# Side-chain changes in a minibinder against a DUF1330 protein

The starting design is a 64-residue minibinder that lays two helices against a DUF1330 domain-containing protein from Alphaproteobacteria. All structures and outcomes described here are computed predictions, plausible but untested by experiment.

Target sequence: MKAIVFFLAFLVAAKLGYQEYLFRIAAQDAMIAAYRDRAAQACQKDSRGVLLGISPLSWSNPASIRLQIGKGGVDVYFWQVDDERWAARYRNPYLLLSAGQRNGSVHCEYDIVNAQASITRM

Starting binder: QKILIKIIIIILKESIEYYKIILKAAKKYPSDDGPPNEKIEKLIIYAEEQIKFKKKLIIIIILN

The predicted pose of the binder on its target:
Amino acid sequence: MKAIVFFLAFLVAAKLGYQEYLFRIAAQDAMIAAYRDRAAQACQKDSRGVLLGISPLSWSNPASIRLQIGKGGVDVYFWQVDDERWAARYRNPYLLLSAGQRNGSVHCEYDIVNAQASITRM
Amino acid sequence: QKILIKIIIIILKESIEYYKIILKAAKKYPSDDGPPNEKIEKLIIYAEEQIKFKKKLIIIIILN
């Protein structure tokens, strides 16, 4: 009797986890599709790209584009939910555009909420 | 047992925060220039329901 209950609970948890995974994939794809053009335009307007020798067209056809949630380098683990800095892991969504391998590690971070681009090397 | 409950609450809280960020991005998207984005609208509906559901689960777990 209890073994059957645990098995059913495991199946429900697995189903919920799978649904969570599918949603995160769909959300990333939808956000990229929705904001790709705005991110490219914002990155093209940033003069730092031209100063670094990056063609503005590189942002319209980036080597890669990903959705990034929150700011990297927050020194708080995901299980430390009581720490006041924990929410910093989930502040703002960004689109991260890569100009490609030939352009070094130049990236454009497009802040979706503030509609602002930031171009950095590395 | 208490460790398992804590892990479940952490997972639920992390999921809620992820959905809140997706809502922030989705609601920022203007829908007034051309056809509405059906994918964005579906994401908003699903995320709002998931946040509501998961908050309810946390309350039930705490009460038990």

The first helix supplies most of the interface. Its Ile10 meets a target loop at Trp79 and Val81, its Tyr18 and Tyr19 rest against target Phe23, and its Tyr29 reaches target Tyr35 and Arg38. The second helix adds further cover over Phe23. Salt bridges join binder Glu14 to target Arg24 and binder Lys54 to target Glu20.

Every mutation is in the binder. Each variant is built on and compared with the baseline, the best design so far, and its mutations are carried forward only if it becomes the new baseline.

## The middle of the first helix

The first variant combines p.Ile21Tyr and p.Lys24Trp. Ile21 sits among target Ile69, Tyr90, Arg91 and Pro93, while Lys24 hydrogen-bonds to target Asn92 and the Arg91 backbone. Predicted affinity decreases sharply. No reliable binding position emerges, so crowding and lost hydrogen bonds remain only possible causes.

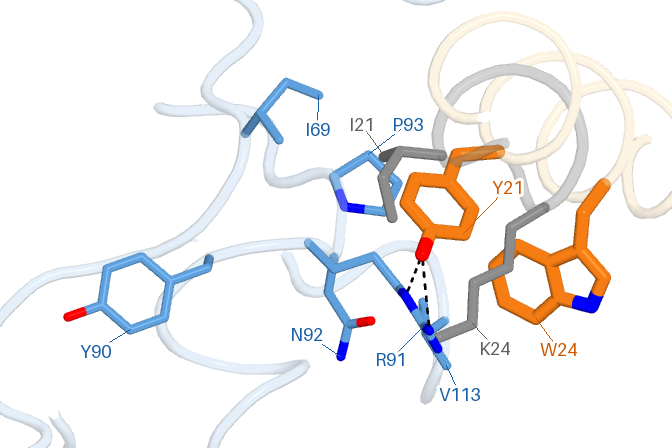
Mutations p.Ile21Tyr and p.Lys24Trp, with old side chains gray and new ones orange, beside target Ile69, Arg91 and Asn92 in blue. In every panel, a dashed line is a polar contact in that particular model; only those that persist from model to model count as bonds in the text.

Next come p.Tyr19Arg, p.Lys24Leu, p.Ala25Trp and p.Ala47Tyr. Tyr19 hydrogen-bonds to target Glu20 and Lys24 to target Asn92, while Ala25 touches target Ile112 and Ala47 grazes target Phe23. This variant ranks far worse. It too cannot be placed reliably, perhaps because two large rings replace alanines while polar links are removed.

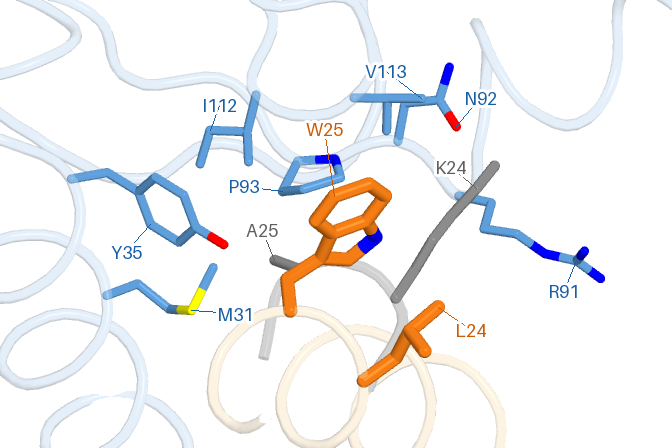
Mutations p.Ala25Trp and p.Lys24Leu with target Tyr35, Asn92 and Ile112.

The pair p.Glu14Asp and p.Ile22Gln alters the bridge to target Arg24 and a nonpolar contact with target Ala27. Predicted affinity is much lower. Asp14 pairs with target Arg89 instead, and Gln22 lies against target Ile69. The shorter acid may not reach Arg24, and an amide may suit the Ala27 surface poorly.

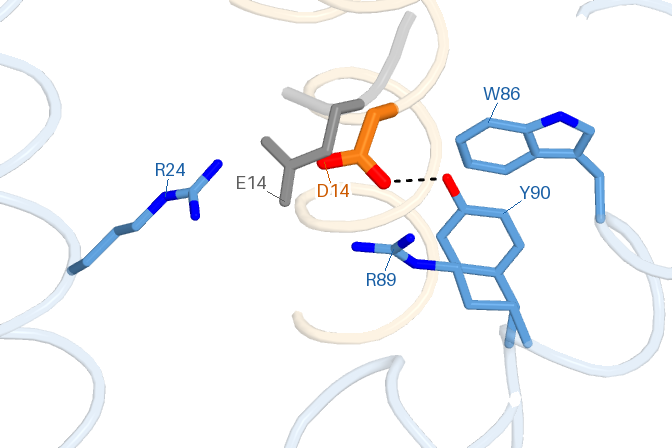
Mutation p.Glu14Asp with target Arg24, Arg89 and Tyr90.

With p.Ile21Trp and p.Leu43Ser, the changes fall on the isoleucine beside target Ile69 and a leucine covering target Phe23, Ala27 and Ala30. The ranking is essentially unchanged. Trp21 extends to target Leu67, Gln68 and Asn92, whereas Ser43 keeps only Phe23. A gain may offset a loss, and position 21 evidently can hold a large ring.

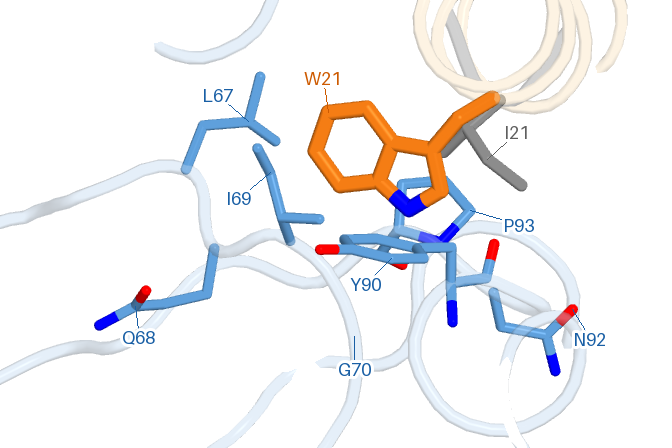
Mutation p.Ile21Trp with target Leu67, Ile69 and Pro93.

## The flanks and the connecting loop

Mutations p.Ile3Glu and p.Gln50Arg replace two residues with no lasting hold on the target. The variant ranks better and becomes the baseline. Glu3 remains uninvolved, Arg50 brushes target Leu16 and Gln19, and binder Ala47 settles against target Phe23. The second helix may sit more closely, although these modest changes do not clearly explain the gain.

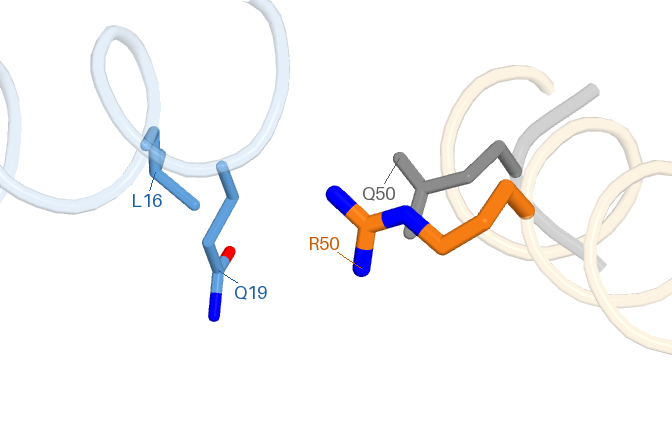
Mutation p.Gln50Arg with target Leu16 and Gln19.

The following variant carries p.Ile10Lys, p.Lys13Val, p.Tyr19Arg and p.Lys39Thr. On the target, Ile10 grazes Trp79, Lys13 pairs with Asp82, Tyr19 engages Glu20 and Phe23, and Lys39 touches Ala30. Predicted affinity decreases steeply. Arg19 forms a salt bridge with Glu20, but Val13 loses the one with Asp82, and Lys10 and Thr39 make only faint contact. The new charge pair apparently cannot repay the combined losses.

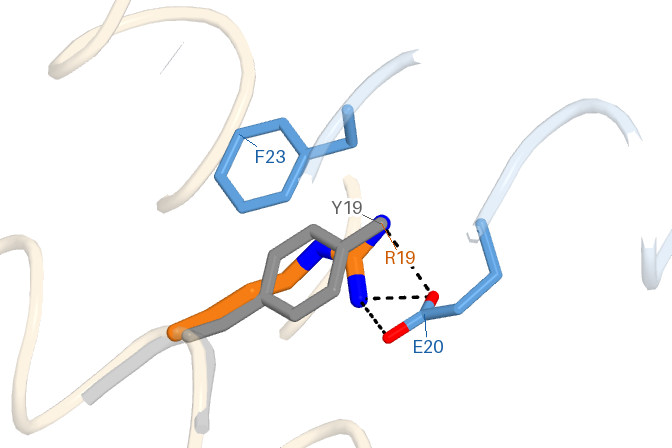
Mutation p.Tyr19Arg with target Glu20 and Phe23.

Around the binder's loop, p.Tyr29Leu and p.Asp33Glu change a ring lying on target Ala34 and Tyr35 and an acid just within reach of target Arg38. Predicted affinity stays about level. Leu29 preserves those contacts and the backbone hydrogen bond to Tyr35, suggesting that the ring is dispensable. Glu33 bridges to Arg38, with no net benefit for the pair.

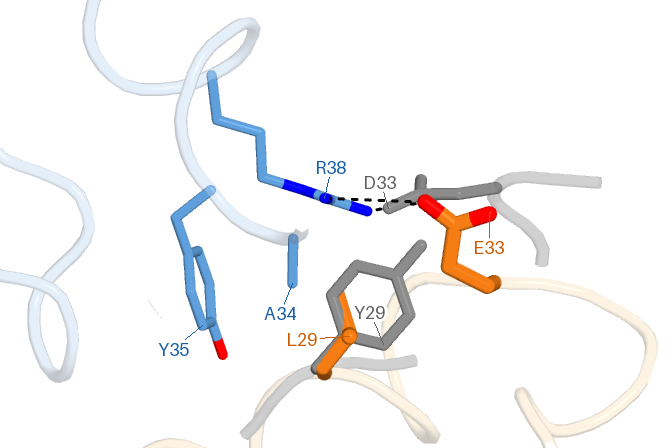
Mutations p.Tyr29Leu and p.Asp33Glu with target Ala34, Tyr35 and Arg38.

In p.Asn37Gly with p.Lys39Gln, the original asparagine skims target Ala34 and the lysine rests on target Ala30. The result ranks lower. Gln39 retains its contact, while Gly37 has no persistent partner. Glycine may loosen the loop, though the contacts alone do not establish this.

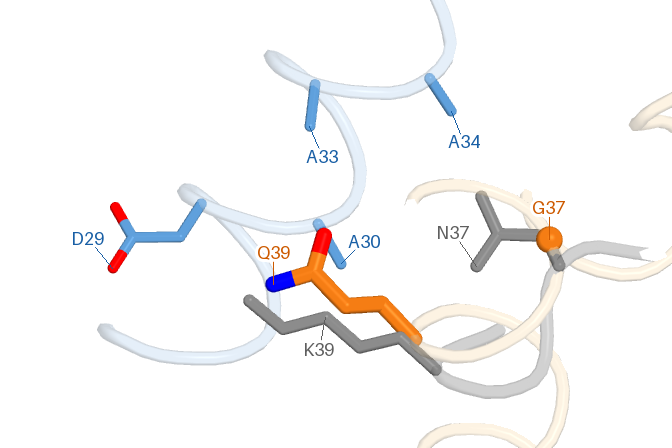
Mutations p.Lys39Gln and p.Asn37Gly with target Ala30 and Ala34.

Both residues replaced by p.Pro30Gln and p.Asp32Ser make only glancing contact with target Arg38. Predicted affinity increases, making this the new baseline. Gln30 has no stable contact, but Ser32 hydrogen-bonds to Arg38, and binder Lys28 gains a hydrogen bond to the backbone of target Val113. Together the mutations may let the helix end and loop fit more closely.

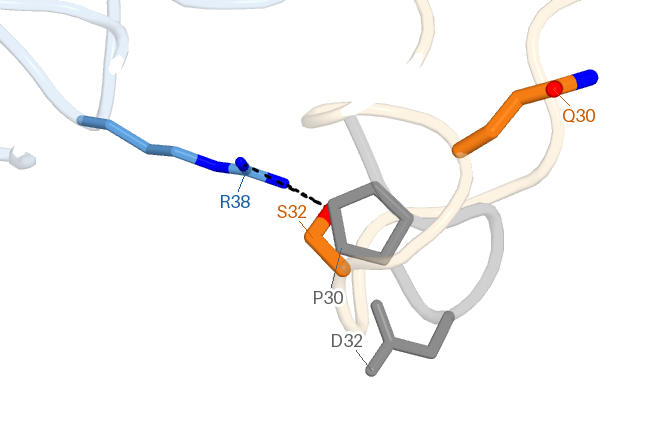
Mutations p.Asp32Ser and p.Pro30Gln near target Arg38, with the old binder superimposed on the new pose.

## The central face and the end of the first helix

The pair p.Ile21Ser and p.Lys28Gln acts on Ile21, now against target Ile69, Phe78 and Pro93, and on the lysine bonded to target Val113. It ranks worse. Ser21 keeps Ile69 and hydrogen-bonds to the target Arg91 backbone, while Gln28 bonds to the backbones of target Ile112 and Val113. In this setting, the added polar links may not compensate for lost nonpolar contact.

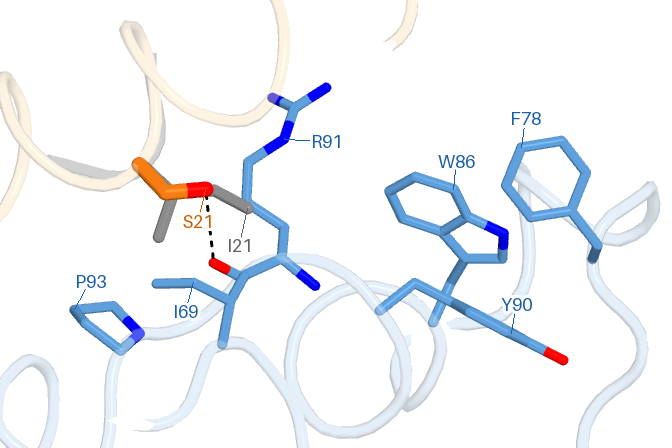
Mutation p.Ile21Ser with target Ile69, Phe78, Arg91 and Pro93.

The same positions change in p.Ile21Thr and p.Lys28Ile, joined by p.Asn37Asp near target Ala34 and p.Lys54Tyr at the salt bridge to target Glu20. Predicted affinity is lower. Thr21 bonds to the target Tyr90 backbone but loses Phe78, Ile28 cannot keep the lysine's hydrogen bond, and Asp37 makes no regular contact. Tyr54 offers Glu20 only a neutral hydrogen bond, so several losses may be adding up.

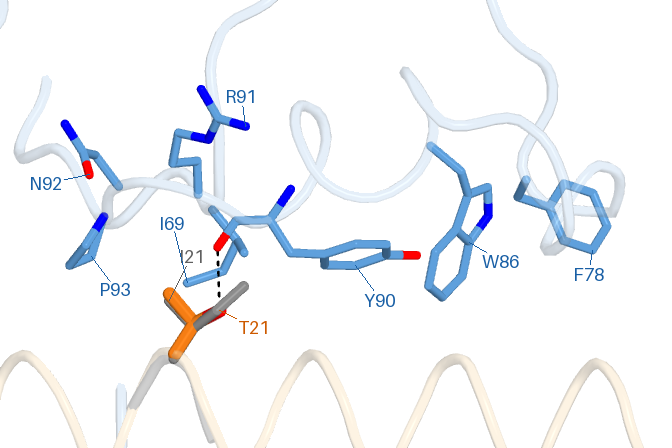
Mutation p.Ile21Thr with target Ile69, Tyr90 and Pro93.

Mutations p.Tyr18Arg and p.Tyr19Leu replace adjacent rings. Tyr18 spans target Phe23, Arg24, Ile69 and Phe78, and Tyr19 engages target Glu20 and Phe23. The variant ranks far lower. Arg18 turns to target Glu20 and Tyr90, Leu19 keeps only Phe23, and binder Glu14 loses its bridge to Arg24. The tyrosines probably provide a broad surface that these replacements cannot reproduce.

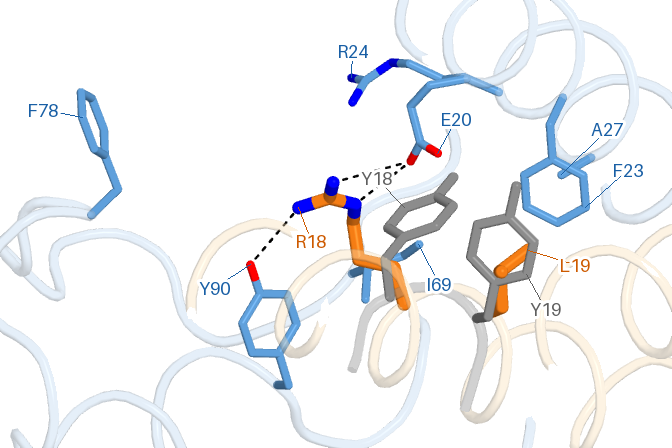
Mutations p.Tyr18Arg and p.Tyr19Leu with target Glu20, Phe23, Arg24 and Tyr90.

Another variant combines p.Ile21Met, p.Lys24Phe, p.Ala25Lys and p.Tyr46Leu, at residues that meet target Ile69, Arg91, Tyr35 and Phe23, respectively. There is a large decrease in predicted affinity. Met21 leaves Ile69, Phe24 finds no steady partner, and Leu46 stays on Phe23. Lys25 reaches target Met31, Pro93 and Val113 but loses the backbone hydrogen bond to Tyr35, possibly because its bulk displaces the helix.

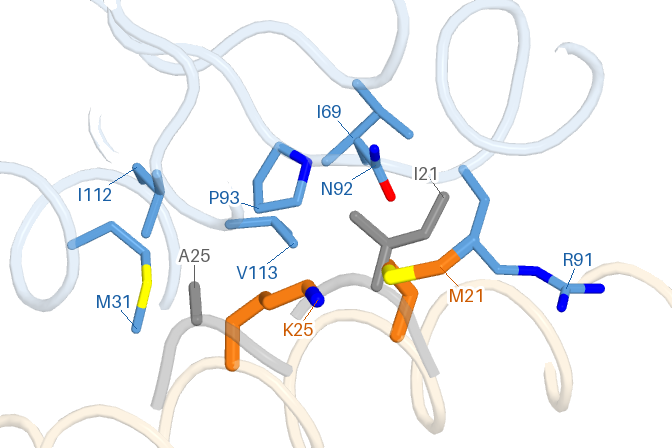
Mutations p.Ile21Met and p.Ala25Lys with target Met31, Ile69, Pro93 and Val113.

At the helix end, p.Lys28Trp and p.Tyr29Glu replace the lysine bonded to target Val113 and the ring against target Ala34, Tyr35 and Arg38. This design ranks much worse. Trp28 moves to Tyr35, and Glu29 forms a salt bridge with Arg38 while binder Ser32 loses its bond to that arginine. Giving up the Val113 and Ser32 links plausibly outweighs the new bridge.

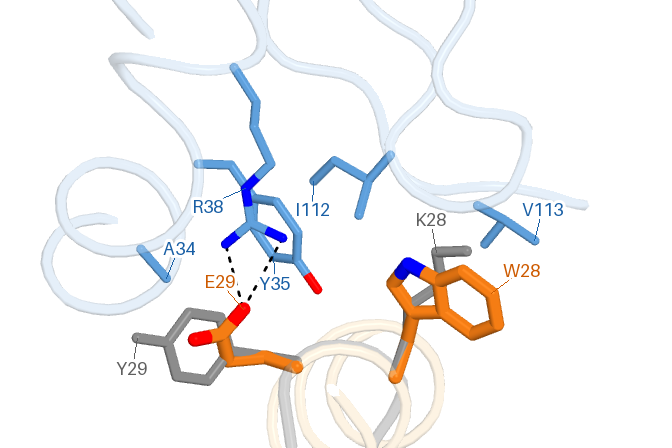
Mutations p.Tyr29Glu and p.Lys28Trp with target Tyr35, Arg38 and Val113.

The set p.Glu17Leu, p.Tyr18Asn, p.Ala25Ser and p.Arg50Pro involves both helices. On the target, Glu17 touches Val81 and Trp86, Tyr18 covers the Phe23 patch, Ala25 bonds to Tyr35, and Arg50 skims Leu16 and Gln19. Predicted affinity decreases. The binder shifts, with Leu17 on target Arg91, Pro50 on Gln19 and Ser25 still bonded to Tyr35. Asn18 scarcely reaches target Ile69, and both the missing ring and a proline within a helix are plausible costs.

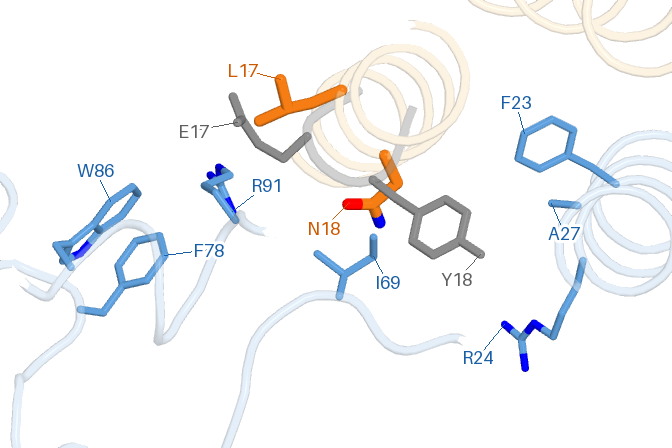
Mutations p.Tyr18Asn and p.Glu17Leu with target Phe23, Ile69, Trp86 and Arg91.

Next are p.Ile22Val, p.Ala25Phe, p.Tyr29Glu and p.Asn37Leu. Ile22 lies on target Phe23 and Ala27, Ala25 and Tyr29 make backbone hydrogen bonds to target Tyr35, and Asn37 grazes target Ala34. Predicted affinity is far lower. Val22 keeps its partners, Leu37 meets target Ala33 and Ala34, and Glu29 pairs with target Arg38. Phe25 lodges among target Met31, Pro93, Ile112 and Val113, but both Tyr35 bonds disappear, again suggesting crowding at position 25.

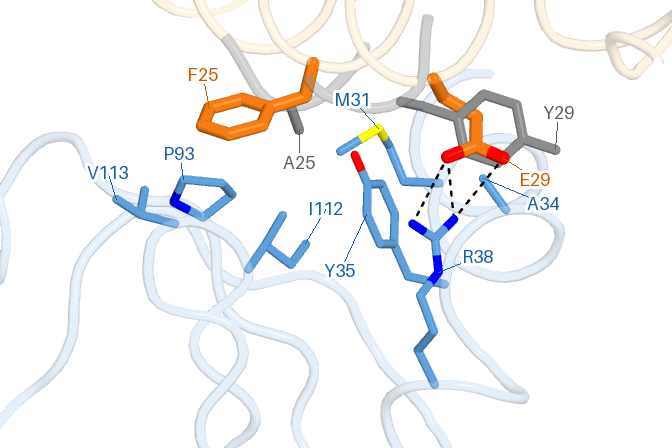
Mutations p.Ala25Phe and p.Tyr29Glu with target Met31, Tyr35, Arg38 and Ile112.

## The outer edges of the site

Mutations p.Asn37Phe and p.Ala47Gly change the asparagine near target Ala34 and the alanine against target Phe23. The variant ranks lower. Phe37 spreads over target Ala30, Ala33 and Ala34, while Gly47 hardly meets Phe23. Removing the methyl group may weaken both that contact and the helix, although a cost from Phe37 cannot be excluded.

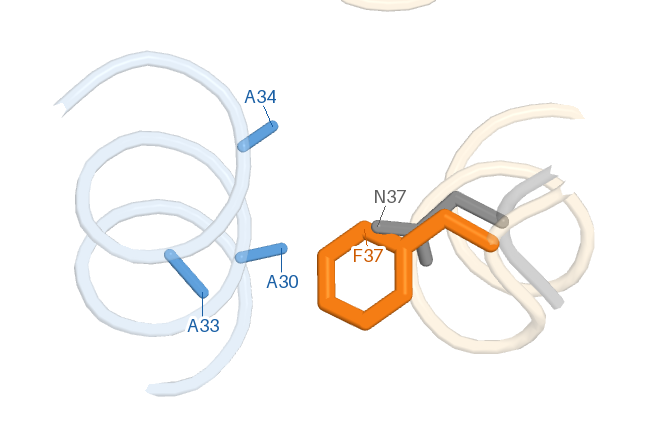
Mutation p.Asn37Phe with target Ala30, Ala33 and Ala34.

Mutations p.Ile7Phe and p.Ile10Ala accompany a return to p.Ile21Ser and p.Lys28Gln. Ile7 has no steady partner, Ile10 brushes target Trp79, Ile21 contacts target Ile69, Phe78 and Pro93, and Lys28 bonds to target Val113. Predicted affinity is higher, and the variant becomes the baseline. Phe7 and Ala10 both lie against Phe78 and Trp79, and binder Ile11 joins them on Phe78. Ser21 and Gln28 hydrogen-bond to the backbones of target Asn92 and Ile112, respectively.

Because p.Ile21Ser and p.Lys28Gln by themselves rank worse on the same baseline, the reversal comes from adding the pair at positions 7 and 10. The smaller alanine may make room for the target's aromatic loop while phenylalanine supplies a matching surface.

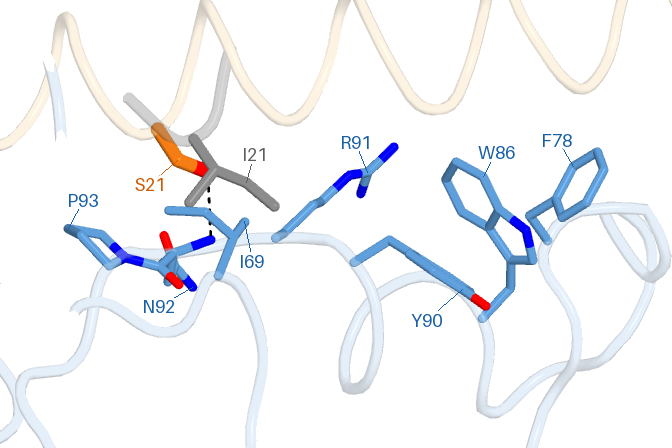
Mutation p.Ile21Ser with target Ile69, Phe78, Asn92 and Pro93.

## The interface as a whole

This last variant is the best design overall. It ranks far higher than the start, and its interface is predicted with confidence. It carries p.Ile3Glu, p.Ile7Phe, p.Ile10Ala, p.Ile21Ser, p.Lys28Gln, p.Pro30Gln, p.Asp32Ser and p.Gln50Arg.

Final binder: QKELIKFIIAILKESIEYYKSILKAAKQYQSSDGPPNEKIEKLIIYAEERIKFKKKLIIIIILN

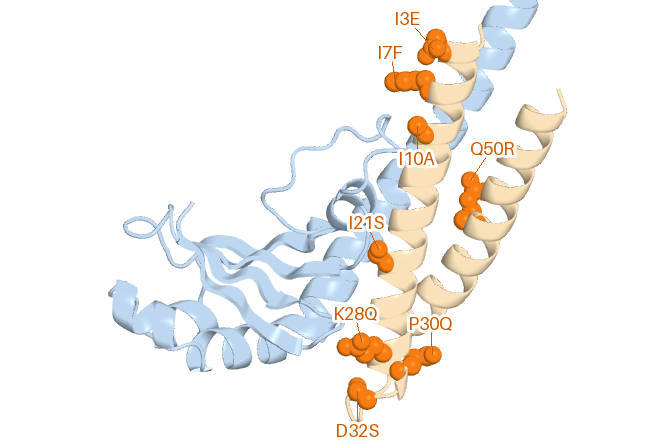
The final complex, with the target pale blue, the binder pale orange and side chains that differ from the start as orange spheres.

The predictions favor a binder that surrounds target Phe23 with aromatic and nonpolar side chains, here Tyr18, Tyr19, Ile22, Leu43, Tyr46 and Ala47. Around this center, they favor keeping a full-length glutamate at position 14 for target Arg24, and Ser15, Tyr19 and Lys54 for target Glu20. At the edges, the favored combinations place Phe7 and a small Ala10 against target Phe78 and Trp79, Ser32 at target Arg38, and Arg50 at target Gln19. Binder positions 24 and 28 appear best served by hydrogen-bond donors, position 29 by tyrosine or leucine, and position 21 by a residue suited to the accompanying changes.

The features to avoid are inferred from combined mutations. The predictions disfavor bulk at binder position 25, loss of the tyrosines at 18 and 19, nonpolar replacements at 24 and 28, glutamate at 29, and glycine or proline in the second helix. They also give little reason to pursue a new salt bridge at the expense of established contacts.